The target is a glyoxalase/fosfomycin resistance/dioxygenase domain-containing protein from Bacillales.

Target sequence: MTKTSIQSNGINGNVVIWHFVEDLLSAVEWYSDLLGTKPTSNIDVAYFFSLNEHTKLAISNRFKASEKNKLPKSAALDLQSDDIFETYRIFKEKGVRVEEIQNPIFNYYEFYLSDLENNLIKIHGFVKE

Starting minibinder: SLAQFNEVKGILERKIKLAEASIAHLKAHKDTGKAMADISATIEFQKEAQALKKLYGIKSEKIDKIMDKAAYLYKELYKLNEAVKAQ

Predicted starting complex, target first:
């Protein structure tokens, strides 16, 4: 695999597609059958399918959809960056509506942004220590 | 409440078990794709545990120690996976 471009904004093409469902275990069984594979990992609120080395499908009931309420801050599109602080800086300079960067654990960082139609997009990255 | 405490504790214990199993599997099979999926899952466990701890107002040394263990195992899994990728 060739290295990422030094001139890129850091987005490296690795993606997680989040699909939100109400009944997690039923959906996971249905998608396992549909895709012909088992989840490669799971948690109480999400099951991950590695579709290829760059793409994961996450089936989740985290922040369950409700007809009365929109899902709380959740994004179907989750893009990985090789240099998340540089991506954040570039997006801010371009005027992208970014939210505060978060550090949930050790070397993992994420931030949300809003596109032109106010859809949330998640950017995440792992920082080398 | 005890129920809220046990909910957060349970999430963290599942994260620990997942990380331990993933480290063992990675050593045995060198399956870096599965390890990355497991890393993603452990991050989601962490986020859920932190959100519930905050929501419930839990202040507990026991939860803090479990979180420290979970963080240690996350670091070990991530570093091992990076080392395997470099081989």
């Amino acid at each position: 695999m060739t290295k990422t471009s030094i001139q890129s904004n850091g987005i490296n093409g690795n993606v997680v597609i989040w699909h939100f469902v109400e009944d997690l275990l039923s959906a996971v069984e249905w998608y396992s059958d549909l895709l012909g594979t088992k989840p490669t990992s799971n948690i109480d609120v999400a099951y991950f399918f590695s579709l290829n080395e760059h793409t994961k499908l996450a089936i989740s009931n985290r922040f369950k959809a409700s007809e009365k309420n929109k899902l709380p801050k959740s994004a179907a599109l989750d893009l990985q960056s090789d240099d998340i602080f540089e991506t954040y800086r570039i997006f801010k300079e371009k005027g992208v509506r970014v939210e505060e960067i978060q550090n949930p654990i050790f070397n993992y960082y994420e931030f949300y942004l809003s596109d032109l139609e106010n859809n949330l997009i998640k950017i995440h990255g792992f920082v080398k220590e | 409440s005890l129920a809220q405490f046990n909910e957060v504790k349970g999430i963290l214990e599942r994260k620990i078990k997942l990380a331990e199993a993933s480290i063992a599997h990675l050593k045995a099979h060198k399956d870096t794709g599965k390890a990355m999926a497991d890393i993603s899952a452990t991050i989601e466990f962490q986020k859920e545990a932190q959100a519930l701890k905050k929501l419930y107002g839990i202040k507990s040394e026991k939860i803090d120690k479990i979180m420290d263990k979970a963080a240690y195992l996350y670091k070990e899994l991530y570093k091992l996976n990076e080392a395997v990728k470099a081989q």

All structures here are computed, and every gain, loss or tie in binding is a prediction rather than a measurement.

A41V is predicted to leave binding about the same. The binder's Ala41, in helix 2, rests on the target's Phe48. Valine keeps that contact and also reaches the target's Ile43, with no evident benefit, so the starting design remains the baseline.

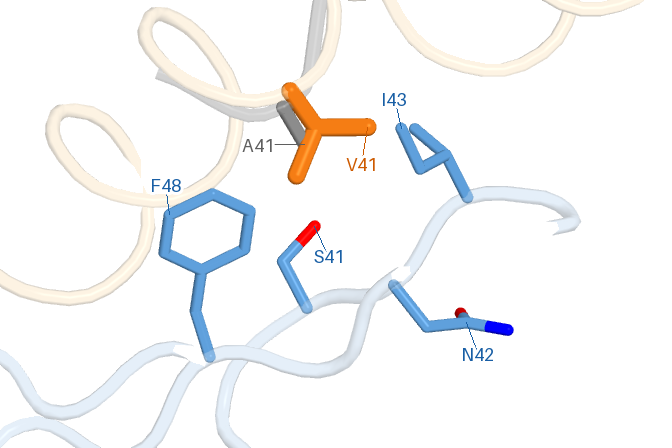
A41V near the target's Ile43 and Phe48, with the old side chain gray, the new one orange and target residues blue. Throughout, dashed lines are the polar contacts of just the one model drawn; the description keeps to bonds found in a majority of the models.

E44P is predicted to weaken binding greatly. Glu44, in helix 2, lies against the target's Trp18 and forms salt bridges with its Arg62 and Lys122. Proline removes the charge and tends to break helices, and either could explain why the variant cannot be placed reliably.

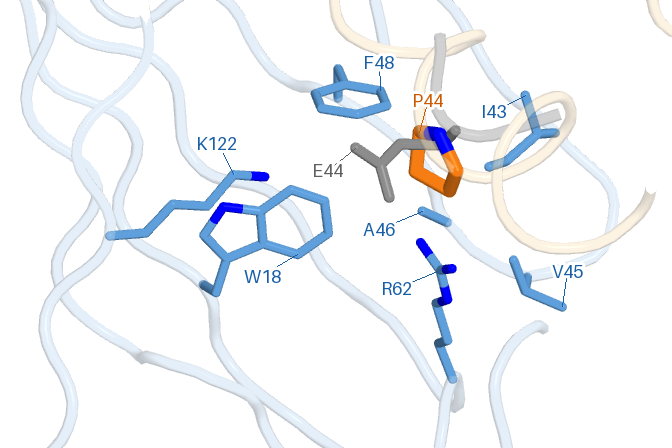
E44P laid onto the baseline's pose, near the target's Trp18, Arg62 and Lys122.

Together, K47I and Y78H bring a large predicted weakening and leave the binding mode uncertain. The first removes helix 2's salt bridge to the target's Glu110. The second puts a smaller, more polar ring where helix 3 meets the target's Asn107 and Phe126. Their effects cannot be separated here.

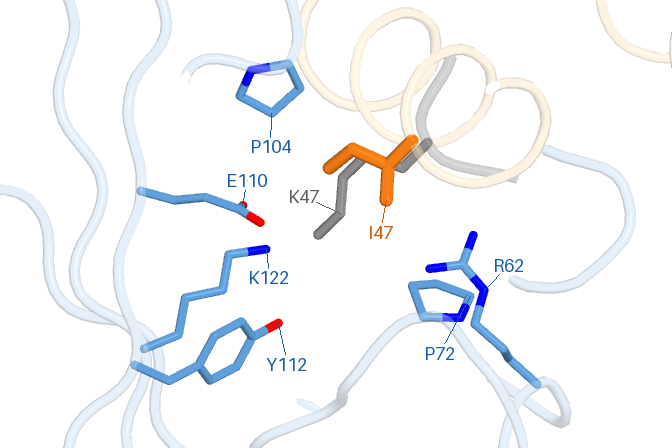
K47I with the target's Pro104, Glu110 and Lys122.

A41M makes no real difference to predicted binding. Methionine adds the target's Ile43 and Ala46 to alanine's contact with Phe48. As with valine, extra nonpolar surface seems tolerated but unrewarded.

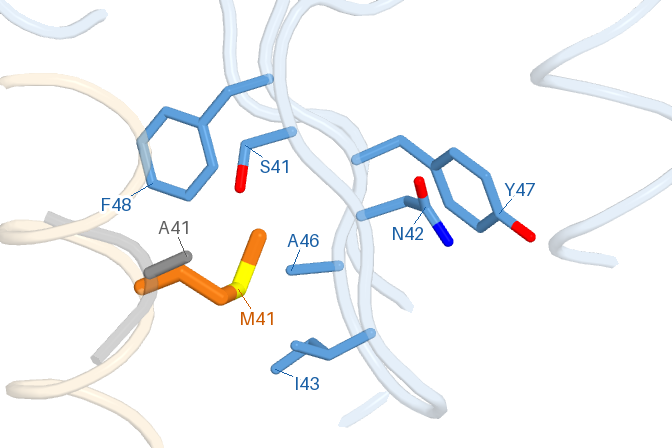
A41M beside the target's Ile43, Ala46 and Phe48.

K47E is predicted to weaken binding. Lys47 sits near the target's positive Arg62 and Lys122, so an acid might seem to fit, but its salt bridge partner is the target's Glu110. Glutamate still touches the target's Pro104 while turning that attraction into repulsion, the likely cost. The binder's Ser40 also loses contact with the target's Phe48.

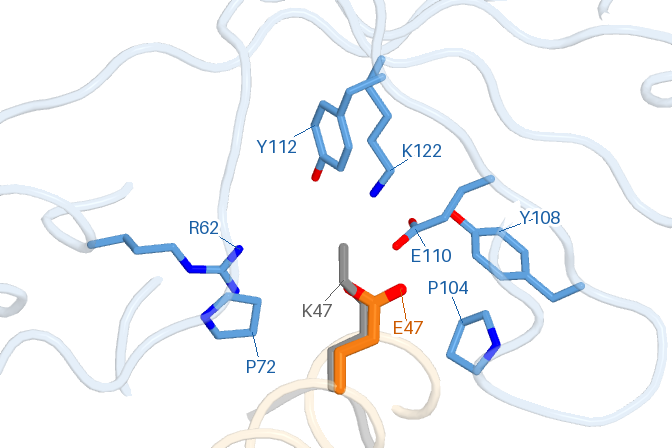
K47E among the target's Arg62, Pro104, Glu110 and Lys122.

With Y78V, predicted binding weakens. Tyrosine covers the target's Asn107 and Phe126, whereas the short valine only grazes Asn107, so the lost ring contact probably matters. Elsewhere, the binder's Glu48 comes close to the target's like-charged Asp44, and the binder's Ser40 again comes away from its partner.

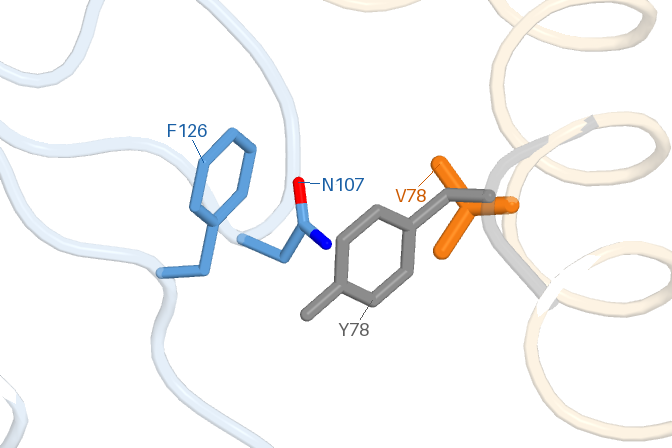
Y78V opposite the target's Asn107 and Phe126.

Y78F leaves predicted binding essentially unchanged. Phenylalanine gives up the target's Asn107 but stays on its Phe126. Read alongside the valine result, this suggests that the ring is useful and the hydroxyl dispensable.

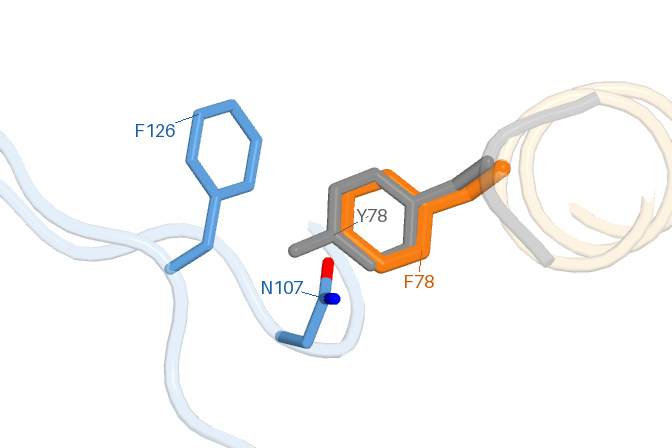
Y78F with the target's Asn107 and Phe126.

A41E is predicted to weaken binding. Glutamate touches more of the target than alanine does, and hydrogen bonds to the target's Ser41 and the backbone of its Asn42, though the binder's Ser40 slips off the target's Phe48. Since valine and methionine are tolerated, the likely problem is taking a charge out of water and setting it beside the target's nonpolar Ile43 and Phe48.

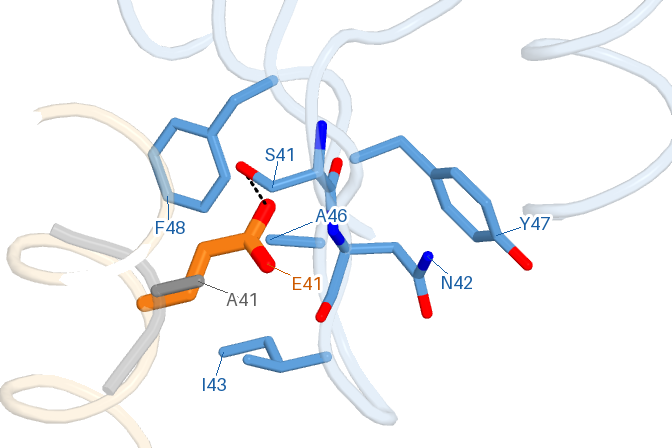
A41E near the target's Ser41, Asn42, Ile43 and Phe48.

For K75Y, the prediction is much weaker binding. Lys75, in helix 3, leans on the target's Phe106. A tyrosine could plausibly do likewise, yet no dependable complex emerges, and the contacts do not say why.

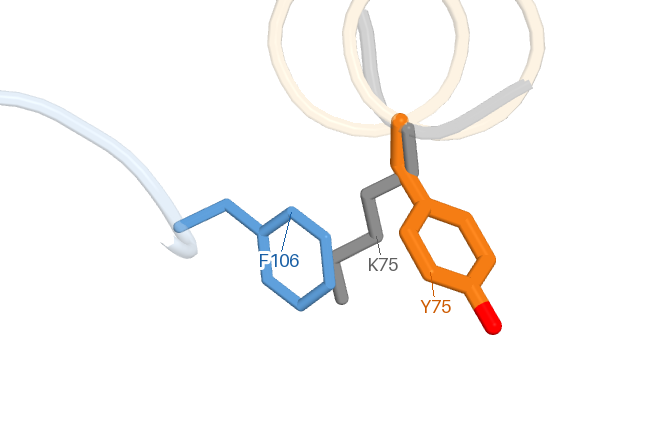
K75Y superposed on the baseline's pose, beside the target's Phe106.

S40Y is predicted to strengthen binding and becomes the baseline. Ser40, in helix 2, touches only the target's Phe48. Tyrosine extends across the target's strands to Val16, Lys56, His124 and Phe126 as well, and hydrogen bonds to His124. The ring appears to fill a largely nonpolar space that serine leaves open, outweighing a lost hydrogen bond between the binder's Asp38 and the target's Ser41.

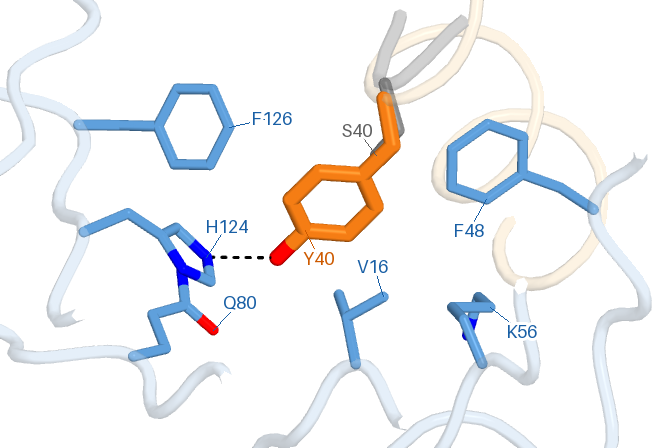
S40Y among the target's Val16, Phe48, Lys56, His124 and Phe126.

Q46P weakens predicted binding. Both glutamine and proline touch the target's Ile105, but the binder's Gln50, a turn further along helix 2, loses its hydrogen bond to the backbone of the target's Pro104. Proline may be distorting the helix. The binder's Asp38 regains its hydrogen bond and its Lys79 pairs with the target's Glu129, without making up the loss.

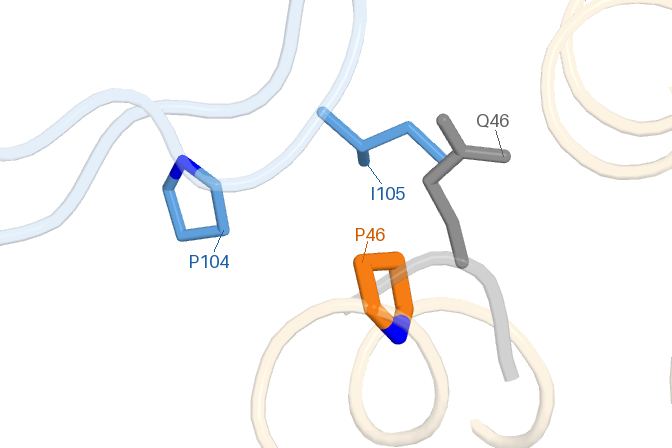
Q46P next to the target's Pro104 and Ile105.

K15E has no appreciable effect on predicted binding. Either side chain at this helix 1 position merely brushes the target's Ile105, which probably explains why reversing the charge matters so little.

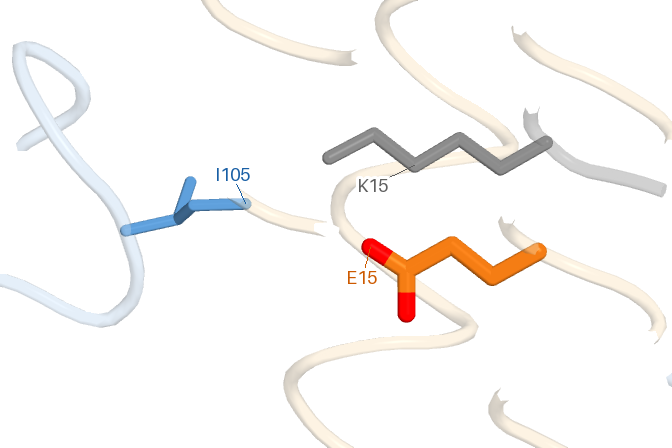
K15E and the target's Ile105.

Combining I39K with E44D is predicted to weaken binding sharply, and the variant finds no convincing placement. The first change puts a charge where isoleucine lies on the target's Phe126. The second shortens an acid that reaches the target's Trp18, Phe48 and Lys122. Either or both could be responsible.

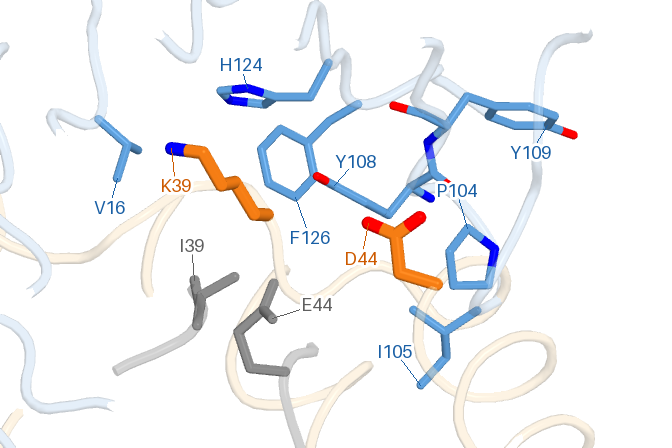
I39K and E44D laid onto the baseline's pose, with the target's Val16, Tyr108, His124 and Phe126.

K75Y, now made with Tyr40 present, is predicted to strengthen binding and is carried forward. In this baseline, Lys75 forms a salt bridge with the target's Glu129. Tyrosine hydrogen bonds to that same residue and also lies against the target's Phe106 and Asn107. The variant differs from the earlier K75Y only at position 40, so perhaps Tyr40 steadies the complex enough for the second ring to settle. A change's effect can depend on the design that receives it.

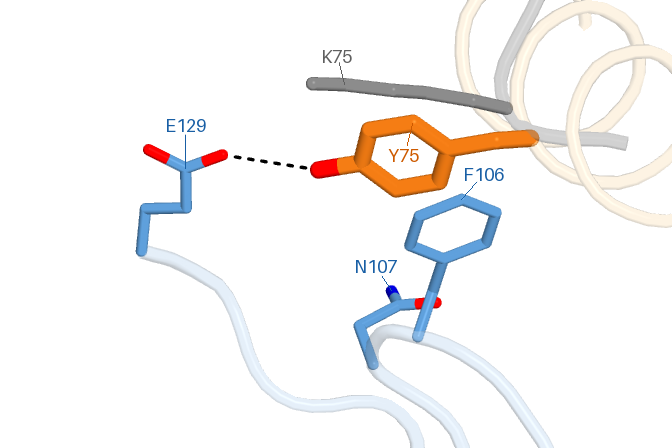
K75Y with the target's Phe106, Asn107 and Glu129.

Predicted binding weakens with M36L. Like methionine, leucine at this helix 2 position touches the target's Lys56 and Phe126, while the binder's Ala41 loses the target's Thr40. The contacts explain little, though a branched side chain may fit less well than a flexible one.

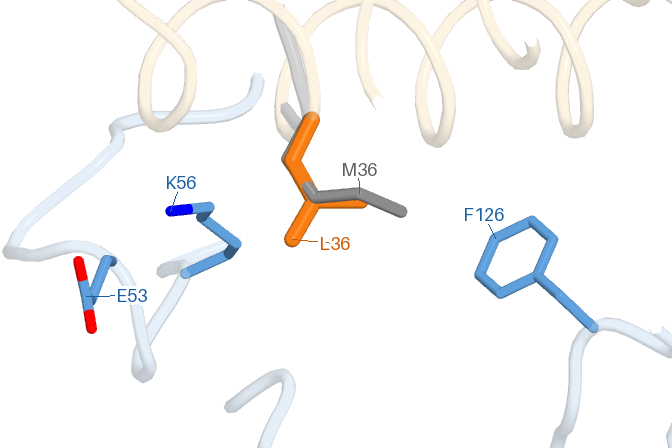
M36L near the target's Lys56 and Phe126.

L55E is also predicted to weaken binding. Leu55, in helix 2, has no consistent target contact, and glutamate only skims the target's Lys68 and Lys70. Further away, the binder's Lys34 and Ala37 gain contacts, while its Gly33 and Ala41 lose theirs with the target's Ser50 and Thr40. The binder may be shifting, but the cause is unclear.

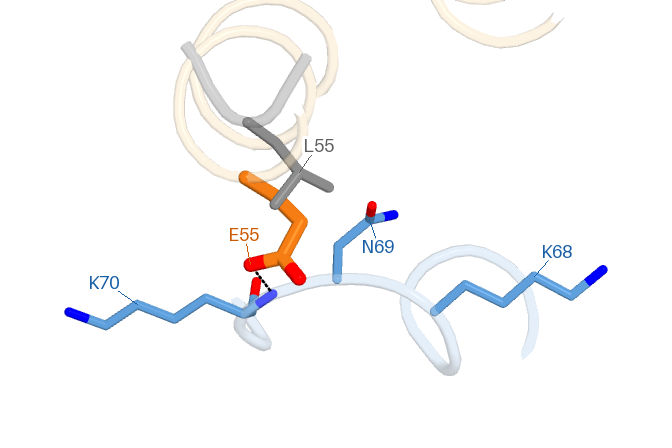
L55E near the target's Lys68 and Lys70.

The pair G33L and F45I gives far weaker predicted binding, with no trustworthy arrangement of the two proteins. Leucine adds bulk where the backbone of Gly33 hydrogen bonds to the target's Ser50, and isoleucine removes a ring from the target's Asn42 and Asp44. Neither helix 2 change is tested alone.

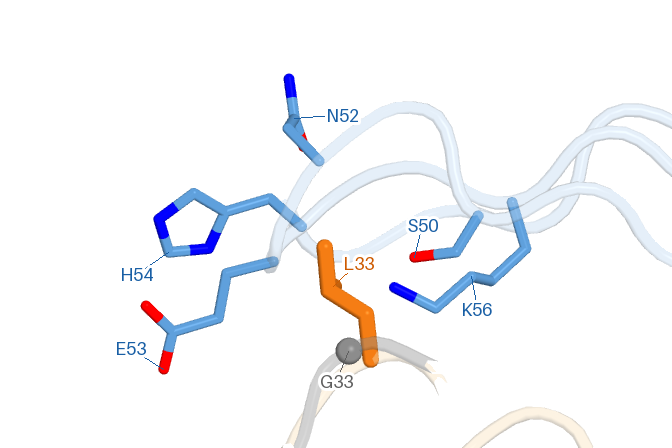
G33L overlaid on the baseline's pose, near the target's Ser50, Glu53 and Lys56.

Y74N is predicted to weaken binding by a large margin. Tyr74, in helix 3, lies along the target's Ile105 and Phe106 and hydrogen bonds to its Asn107. Asparagine retains only Ile105, and helix 2's contacts rearrange too. The large ring probably helps hold the binder against this loop.

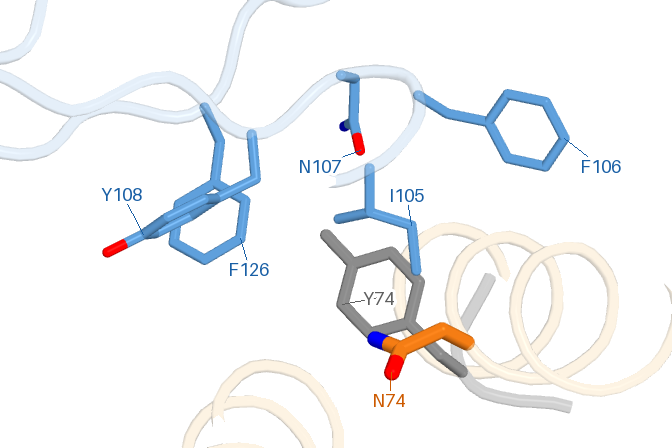
Y74N with the target's Ile105, Phe106 and Asn107.

A41V together with Q46Y is predicted to strengthen binding, and both changes are kept. Valine stays on the target's Phe48 and trades its Thr40 for Phe63. Tyrosine, like glutamine, meets the target's Ile105, presumably with a broader nonpolar face. The binder's Leu18 and Glu44 gain contacts with the target's Ile43 and Phe63, respectively, while others go, including Gly33's hydrogen bond. A41V is neutral on the starting design, but the baseline has since changed, so neither change can take sole credit.

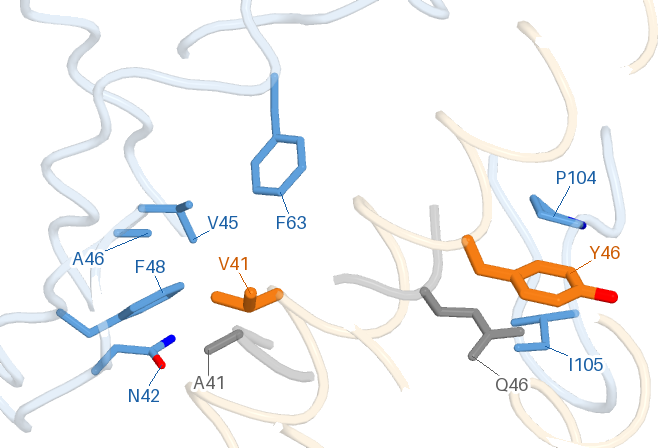
A41V and Q46Y with the target's Phe48, Phe63 and Ile105.

The best design carries S40Y, A41V, Q46Y and K75Y. It is predicted to bind far more strongly than the starting design, and its interface is modelled with confidence.

Final sequence: SLAQFNEVKGILERKIKLAEASIAHLKAHKDTGKAMADIYVTIEFYKEAQALKKLYGIKSEKIDKIMDKAAYLYYELYKLNEAVKAQ

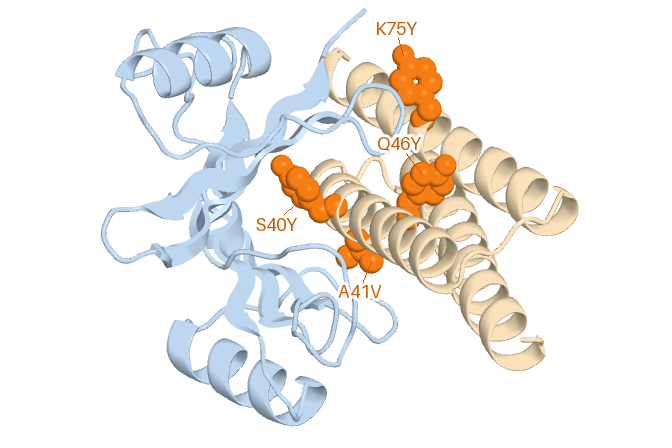
The final complex, with the target pale blue, the binder pale orange and side chains that differ from the start as orange spheres.

For this target, the predictions favor aromatic side chains in two regions. Over the target's strands, binder position 40 does better with tyrosine, covering Val16, Phe48 and Phe126 and hydrogen bonding to His124. Along the target's loop from Ile105 to Asn107, they favor tyrosine at binder position 74, and at 75 once Tyr40 is present. Position 78 takes tyrosine or phenylalanine against the target's Phe126.

Around these rings, the predictions support keeping the binder's Met36 and a nonpolar residue at 41, with Val41 and Tyr46 favored as a pair. They also support a positive Lys47 facing the target's Glu110 and, less directly, Glu44 paired with the target's Lys122. They argue against proline at binder positions 44 and 46, glutamate at 41, 47 and 55, and small replacements for the rings at 74 and 78.